Point mutations in a minibinder against a Bacillota AbiEii toxin

The target was the nucleotidyl transferase AbiEii toxin of a type IV toxin-antitoxin system from Bacillota.

Target sequence: MFNTLSQIGQSFDEEHILWGVGASIMLNHYGLADKPNDIDILVGIDDIKKVDAILKSVGEKKIYEKTDTYSTEYFYEYVINDFDVDVMAGFKINYCDGIFEYIFDKDSISEMKIINGVQIPLTSLEDWYVIYQLIPNREAKVEIIENYLLLNGIKNPNLLERLLKANLPKRVRENIIKILSNRR

Starting sequence of the 65-residue minibinder: NELTRAEWKRVHRFLRERLGFETYDIFVVLARLSRAGRASGRPLTFDDWLALAREFGEEQIAARQ

Co-folded model of the target and the binder:
């Protein structure tokens, strides 16, 4: 899986693509996921055509089946070396009373991880703390991230503050405020 | 029922150093402890928290089988 990720990363670097890796691979970097099986990638909307061309050249693009969970502008799925690779641009999550729009930009990149000499940009624990609260059946991941941030501190308080400006359920907003208050 | 940051660090150290758990299993246990604290109808002592941590840790290891 990590050899495939570094091959993707080398191609994206050559094309100067703004991208970030999230979900289980990012969690695994912090020791918060045991065995990541999927590659979840966020890209800038302006780069989606280049990304699609690259990934189709090294794998097979799956037929996307619409779900009620997401209103993402570009949600592409691929199989590359037998690994599922999901790519999202304009990432949006539907919740009971609205739609959360995830801002992906260079500030969304929290760390660079070097794999096979390739820099792999990782998204943040803070962003995924909020994202997982909006996805059904992710309560365990939410608690794991929350405890990690409480023990190790918030690395990206500016991202939590930016999330407070977004459209979120009341309970999620309250959780962000609580986490930020414990920092002070 | 909530633990302070200092108390969370003590529970984390107990799981890692005394019981030998790895990072992922520790944070699964800590998440269970948070939920148990919110669900408890009575005050928990720190010894109660350590007893729950051991119980949840043993269950976590057994569940990996």
């Amino acid at each position: 899986m990590f050899n495939t990720l570094s091959q993707i990363g080398q191609s994206f670097d050559e094309e100067h693509i703004l991208w970030g890796v999230g979900a289980s691979i990012m969690l695994n970097h912090y020791g918060l996921a045991d065995k990541p099986n999927d590659i979840d990638i966020l890209v800038g909307i302006d780069d989606i055509k280049k990304v699609d061309a690259i990934l189709k050249s090294v794998g097979e693009k799956k037929i996307y089946e619409k779900t009620d969970t997401y209103s993402t502008e570009y949600f592409y799925e691929y199989v590359i070396n037998d690994f599922d690779v999901d790519v999202m641009a304009g990432f949006k999550i539907n919740y009971c009373d609205g739609i959360f729009e995830y801002i992906f930009d260079k500030d969304s990149i929290s760390e660079m991880k070097i794999i096979n000499g390739v820099q792999i940009p990782l998204t943040s624990l803070e962003d995924w703390y909020v994202i997982y609260q909006l996805i059904p059946n992710r309560e365990a991941k939410v608690e794991i991230i929350e405890n990690y941030l409480l023990l190790n501190g918030i690395k990206n308080p500016n991202l939590l503050e930016r999330l407070l400006k977004a459209n979120l359920p009341k309970r999620v907003r309250e959780n962000i405020i609580k986490i930020l208050s414990n920092r002070r | 029922n909530e633990l302070t940051r200092a108390e969370w660090k003590r529970v984390h150290r107990f799981l890692r150093e005394r019981l030998g758990f790895e990072t992922y299993d520790i944070f699964v246990v800590l998440a269970r402890l948070s939920r148990a604290g919110r669900a408890s109808g009575r005050p928990l002592t720190f010894d109660d928290w350590l007893a729950l941590a051991r119980e949840f840790g043993e269950e976590q290891i057994a569940a990996r089988q």

All structures and effects on binding were computed, not measured.

The first candidate changed Ser34 to Ala in helix 2 of the binder, where the serine lightly touched target Glu143 and Asn147. It was predicted to bind more weakly than the starting design, which remained the reference, the best design so far and the basis for the next mutation. The model could not place the candidate reliably on the target. The hydroxyl may have suited these polar neighbours better than a bare methyl group, although such light contact explained little.

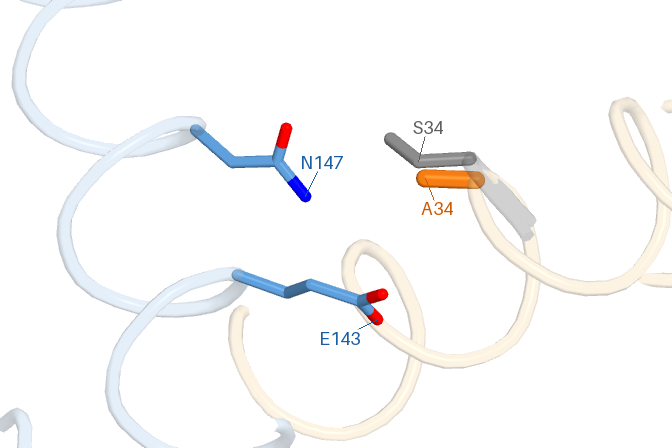
Ser34 to Ala beside target Glu143 and Asn147, with the old side chain in gray, the new one in orange and target residues in blue. In every panel, a dashed line is a polar contact in that particular model; the text follows the consensus of the predictions, so the two can differ.

Arg38, a turn further along helix 2, formed a salt bridge with target Glu143 and was mutated to His. By the model, this candidate was less likely to bind, and it was set aside. No dependable binding geometry emerged. Histidine is shorter than arginine and mostly uncharged, so it probably could not replace a charge pair that helped position the starting design.

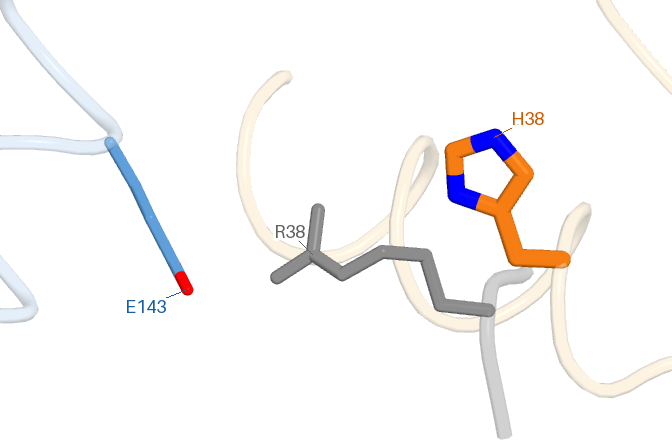
Arg38 to His, shown with target Glu143.

In helix 3, Arg64 to Ile replaced a side chain that made a salt bridge with target Asp34. The result was expected to be a much weaker binder, and the reference stood. Its position on the target was uncertain. Isoleucine cannot pair with a carboxylate, and the starting interface appeared to have too little support elsewhere to absorb that loss.

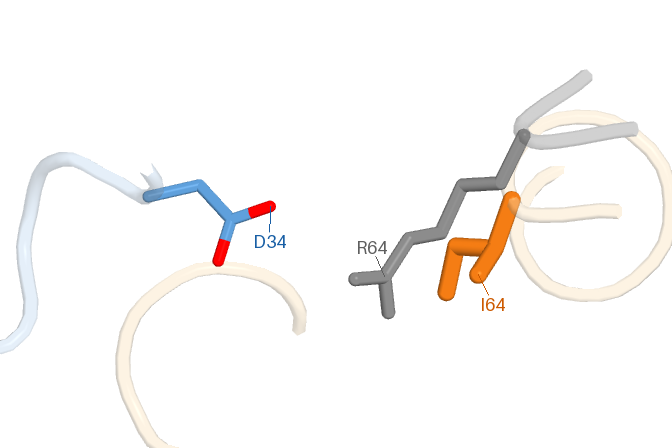
Arg64 to Ile near target Asp34, with the candidate laid onto the pose of the reference.

Pro43 to Ala altered a binder loop residue that had no consistent contact with the target. Predicted binding was essentially unchanged, and proline was kept. Alanine also stayed clear of the target, and the loop apparently did not need the rigidity of the proline ring.

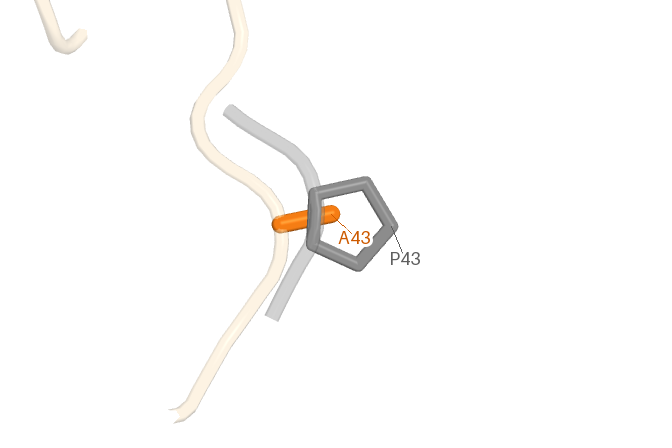
Pro43 to Ala, with no target residue close enough to be drawn.

Phe27 in helix 2 lay against target Leu32, Asn147, Tyr148 and Leu151, and was mutated to Tyr. This candidate was predicted to bind more tightly and became the reference. The tyrosine kept those contacts, also rested against target Ile144, and formed a hydrogen bond with target Asn152. The likely advantage was that the ring still filled a largely hydrophobic site while the added hydroxyl could reach a polar partner at its edge.

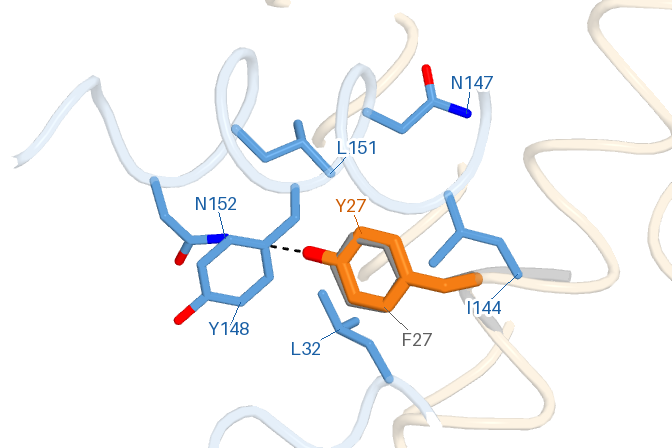
Phe27 to Tyr among target Leu32, Ile144, Asn147, Tyr148, Leu151 and Asn152.

With Tyr27 in place, Thr23 to Gly removed a side chain at the start of helix 2 that sat against target Gly31. The model judged the candidate far less likely to bind, so threonine stayed. There was no reliable complex to inspect. Glycine offers no side chain to cover the target's exposed backbone and also makes a helix more flexible, and either effect could have contributed.

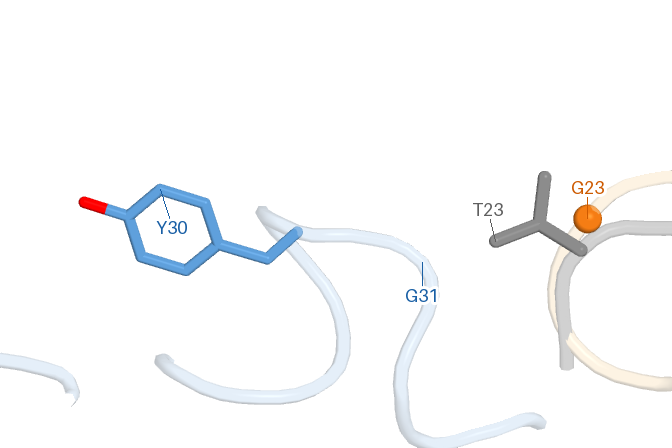
Thr23 to Gly, shown with target Tyr30 and Gly31.

Arg64 to Glu reversed the charge of the helix 3 residue paired with target Asp34. Weaker binding was predicted, and the mutation was dropped. The glutamate made no lasting contact with the target. Loss of the salt bridge plausibly still mattered in this reference, and repulsion between the carboxylates may have added to the cost.

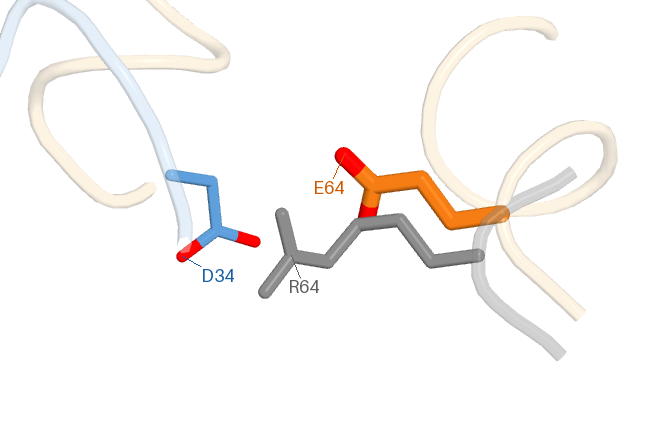
Arg64 to Glu, shown with target Asp34.

The next mutation was Tyr24 to Arg in helix 2. The tyrosine lay across target Leu32, Ala33 and Asp34, and its backbone formed a hydrogen bond with the backbone of target Gly31. The candidate was expected to be a far weaker binder and was not retained. The model found no convincing arrangement for the complex. Although arginine might in principle pair with target Asp34, a flexible, charged chain was probably a poor substitute for a flat ring covering this loop.

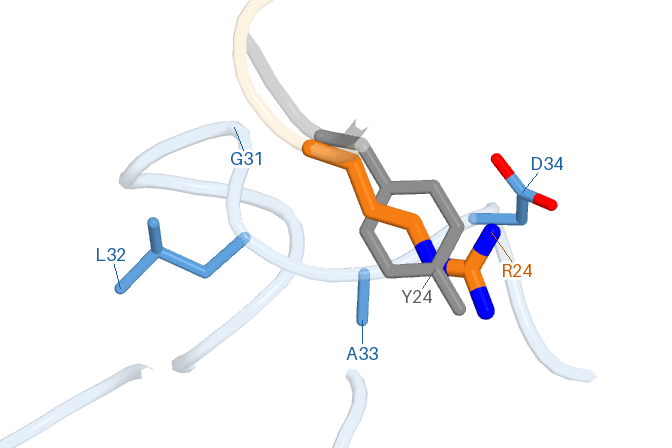
Tyr24 to Arg beside target Gly31, Leu32, Ala33 and Asp34.

In helix 1, Trp8 rested against target Leu151 and was mutated to Arg. This candidate was predicted to bind much more tightly, and the design carrying both Arg8 and Tyr27 became the reference. The arginine formed a hydrogen bond with target Asn147 and lay along Asn147, Leu150 and Leu151. Its aliphatic stem probably suited the leucines, while its polar tip supplied a bond that tryptophan had not made.

Other contacts shifted as well and may have shared in the effect. Binder Glu2 gained a salt bridge with target Lys178, though it also approached the like-charged target Glu146, and binder Ala31 settled against target Ile144. Binder Arg5 lost its hydrogen bond to the backbone of target Leu150.

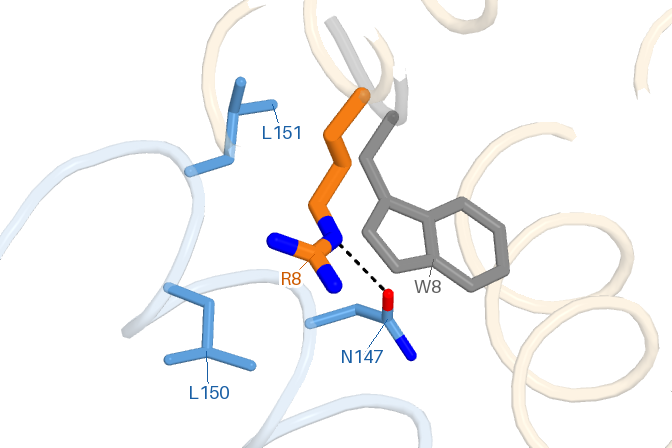
Trp8 to Arg, shown with target Asn147, Leu150 and Leu151.

Leu30 to Trp enlarged a helix 2 residue that pressed against target Asn147 and formed a hydrogen bond with it through the binder backbone. By the model, the candidate was much less likely to bind, and leucine was kept. Tryptophan still touched Asn147, but the hydrogen bond was gone, and binder Arg8 and Tyr27 both lost contact with target Leu151. Binder Glu2 also moved away from target Glu146. The bulky ring seemed to disturb the close fit of the surrounding interface.

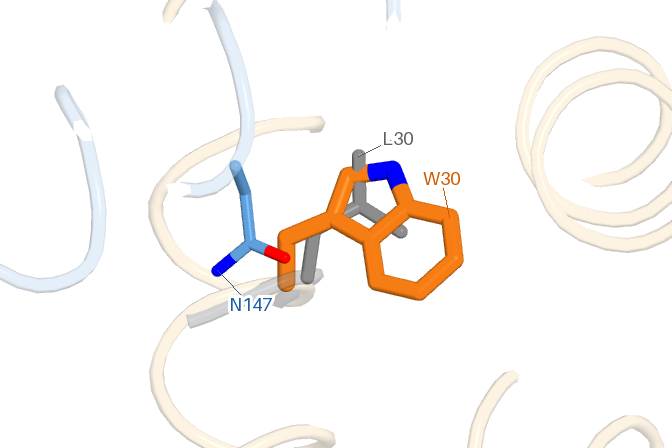
Leu30 to Trp beside target Asn147.

Glu2, in the binder's N-terminal loop, paired with target Lys178 while lying near target Glu146, and was mutated to Met. The candidate was expected to bind about as well as the reference and did not replace it. Methionine only grazed target Leu150. Removing an attraction and a repulsion together may have left little net effect, or this peripheral position may simply have contributed little.

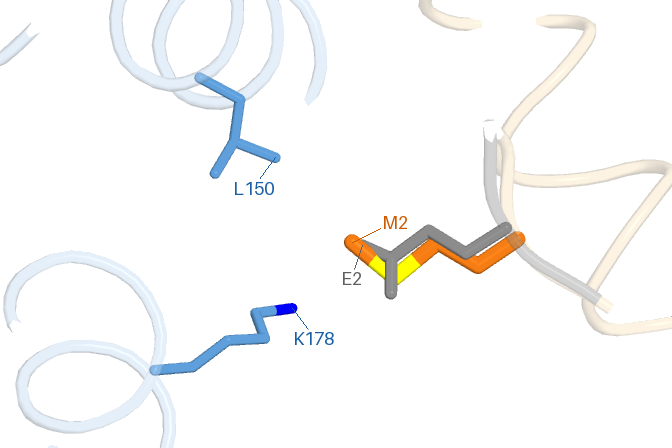
Glu2 to Met, shown with target Leu150 and Lys178.

Val28 to Thr introduced a hydroxyl at a helix 2 position that only brushed target Ile144. The prediction hardly changed, and valine was retained. Threonine, which is similar in shape, made the same marginal contact. The salt bridge between binder Arg64 and target Asp34 disappeared in this candidate, suggesting that the current interface could manage without it.

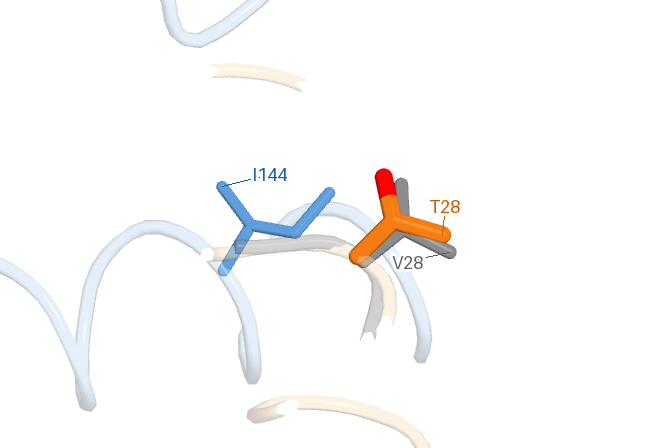
Val28 to Thr beside target Ile144.

Arg64 to Ile was then tested on the reference containing Arg8 and Tyr27, in which Arg64 still paired with target Asp34. This time the candidate was about as likely to bind as the reference, by the model, and it was not adopted. Isoleucine made no persistent contact with the target. The contrast with the large predicted loss in the starting design suggested that the contacts acquired since then had made this salt bridge dispensable.

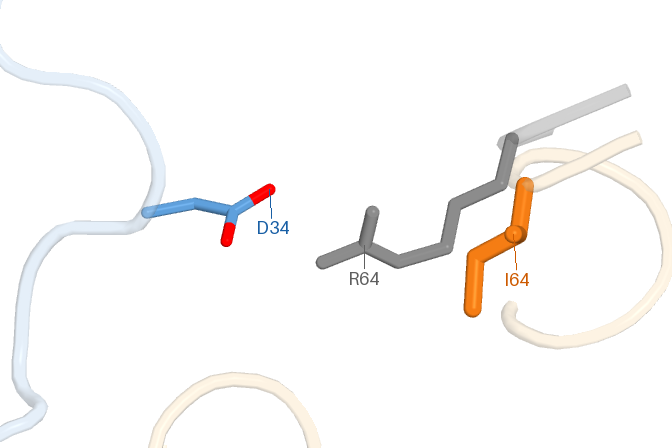
Arg64 to Ile, shown with target Asp34.

Arg38 to His was also repeated on this reference, again replacing the helix 2 salt bridge partner of target Glu143. Predicted binding stayed about level, and arginine was kept. Histidine made only glancing contact with Glu143, and binder Arg35 no longer rested against that residue. As at position 64, a charge pair that seemed important at the start appeared to matter less once Arg8 and Tyr27 were present.

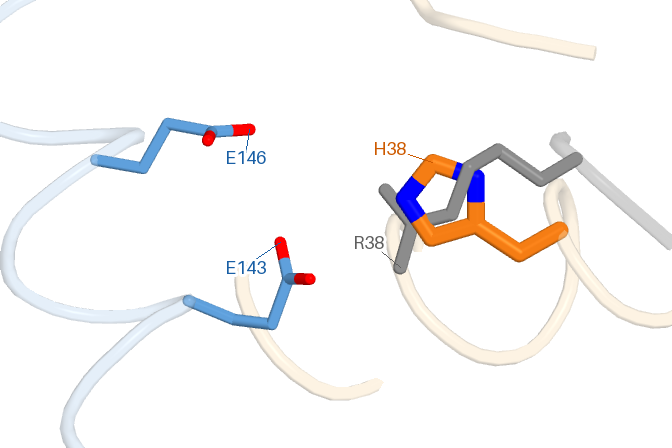
Arg38 to His, shown with target Glu143 and Glu146.

Leu30 to Arg placed a charge at the helix 2 position that lay against target Asn147 and bonded to it through the backbone. Far weaker binding was predicted, and the reference was unchanged. The candidate could not be positioned with any certainty. Taken with the tryptophan result, this suggested that the site suited a compact aliphatic side chain and had little room for a longer or bulkier one.

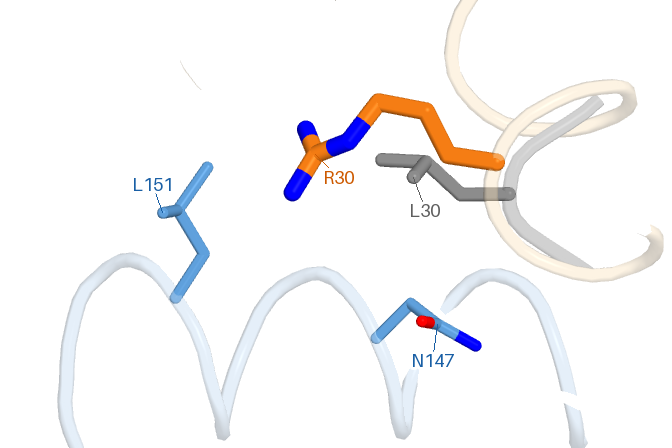
Leu30 to Arg near target Asn147 and Leu151.

The adjacent binder residue, Ala31, sat against target Glu143 and Ile144 and was mutated to Lys. The candidate was expected to be a much weaker binder and was discarded. No trustworthy complex was obtained. The binder and target helices probably approached too closely here to admit a lysine, whatever attraction Glu143 might have offered.

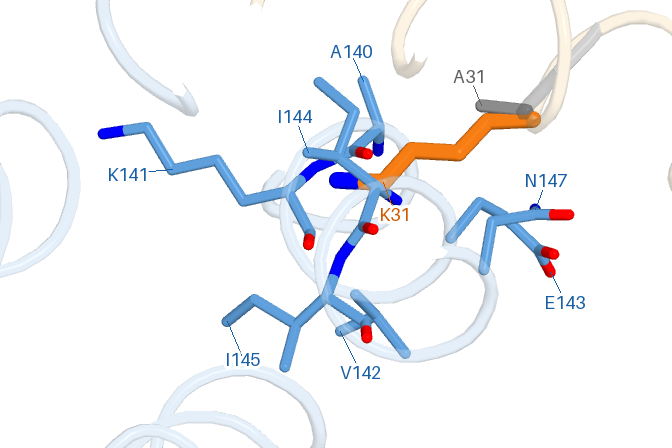
Ala31 to Lys, laid onto the pose of the reference, with target Ala140, Lys141, Val142, Glu143, Ile144, Ile145 and Asn147.

Glu2 to Arg reversed the charge of the loop residue that bridged to target Lys178 and lay close to target Glu146. The model indicated no appreciable change in binding, so glutamate stayed. The arginine sat near the like-charged Lys178, and binder Arg35 lost its contact with target Glu143. Since acidic, neutral and basic residues all fared alike, position 2 probably added little to the interface.

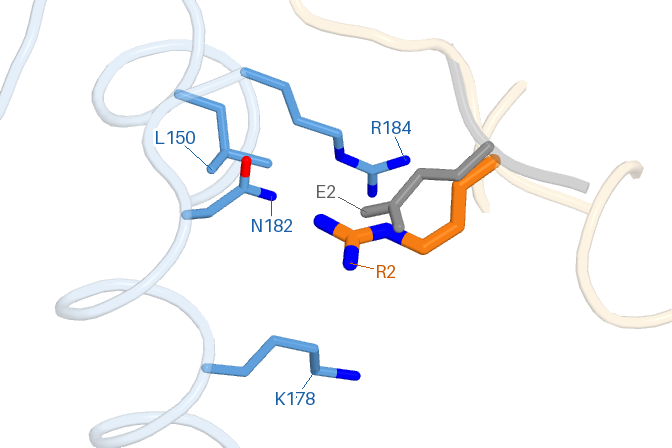
Glu2 to Arg, shown with target Leu150, Lys178, Asn182 and Arg184.

Glu22 to Ser changed a residue in the loop before helix 2 that had no sustained contact with the target. The candidate was predicted to bind about as tightly as the reference and was not carried forward. Serine did not engage the target either, which was the likely reason that losing the charge made no clear difference.

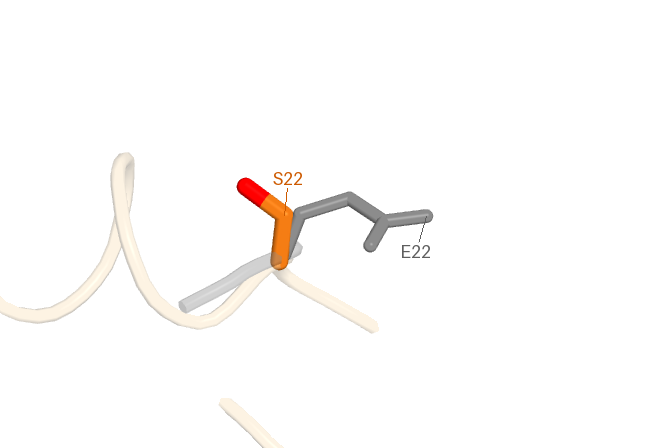
Glu22 to Ser, with no target residue near enough to be drawn.

The best design overall combined Phe27 to Tyr with Trp8 to Arg. It was predicted to bind much more tightly than the starting design, and its interface was modelled with confidence.

Final sequence: NELTRAERKRVHRFLRERLGFETYDIYVVLARLSRAGRASGRPLTFDDWLALAREFGEEQIAARQ

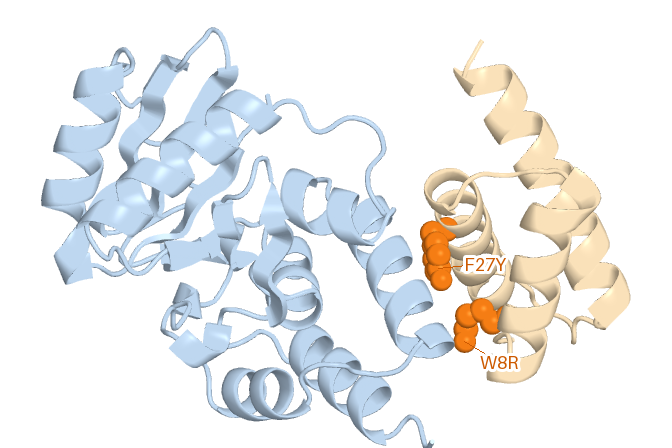
The whole final complex, with the target in pale blue, the binder in pale orange and the mutated side chains Arg8 and Tyr27 as orange spheres.

The predictions favored a binder that covered both the target helix around Asn147 and Leu151 and the target loop from Gly31 to Asp34. Against the helix, the preferred side chains combined nonpolar contact with a hydrogen bond: Tyr at binder position 27 reached target Asn152, and Arg at position 8 lay along the target leucines and reached Asn147. The close fit nearby favored a compact Leu at binder position 30 and a small Ala at 31. Ser was preferred to Ala at binder position 34, and in the final design it too formed a hydrogen bond with target Asn147. Against the loop, the model favored binder Thr23 and the aromatic Tyr24. Binder Arg5, Lys9 and His12 also contacted target Leu151, but their importance was not tested.

Arginines at binder positions 38 and 64, facing target Glu143 and Asp34, supported predicted binding in the starting design, although each could be replaced singly once Arg8 and Tyr27 were present. Binder positions 2, 22, 28 and 43 were indifferent to the mutations tried. The predictions argued most strongly against bulky or long, charged side chains at binder positions 30 and 31, glycine at 23, and arginine in place of the ring at 24, and against giving up the Arg64 salt bridge before the rest of the interface could compensate.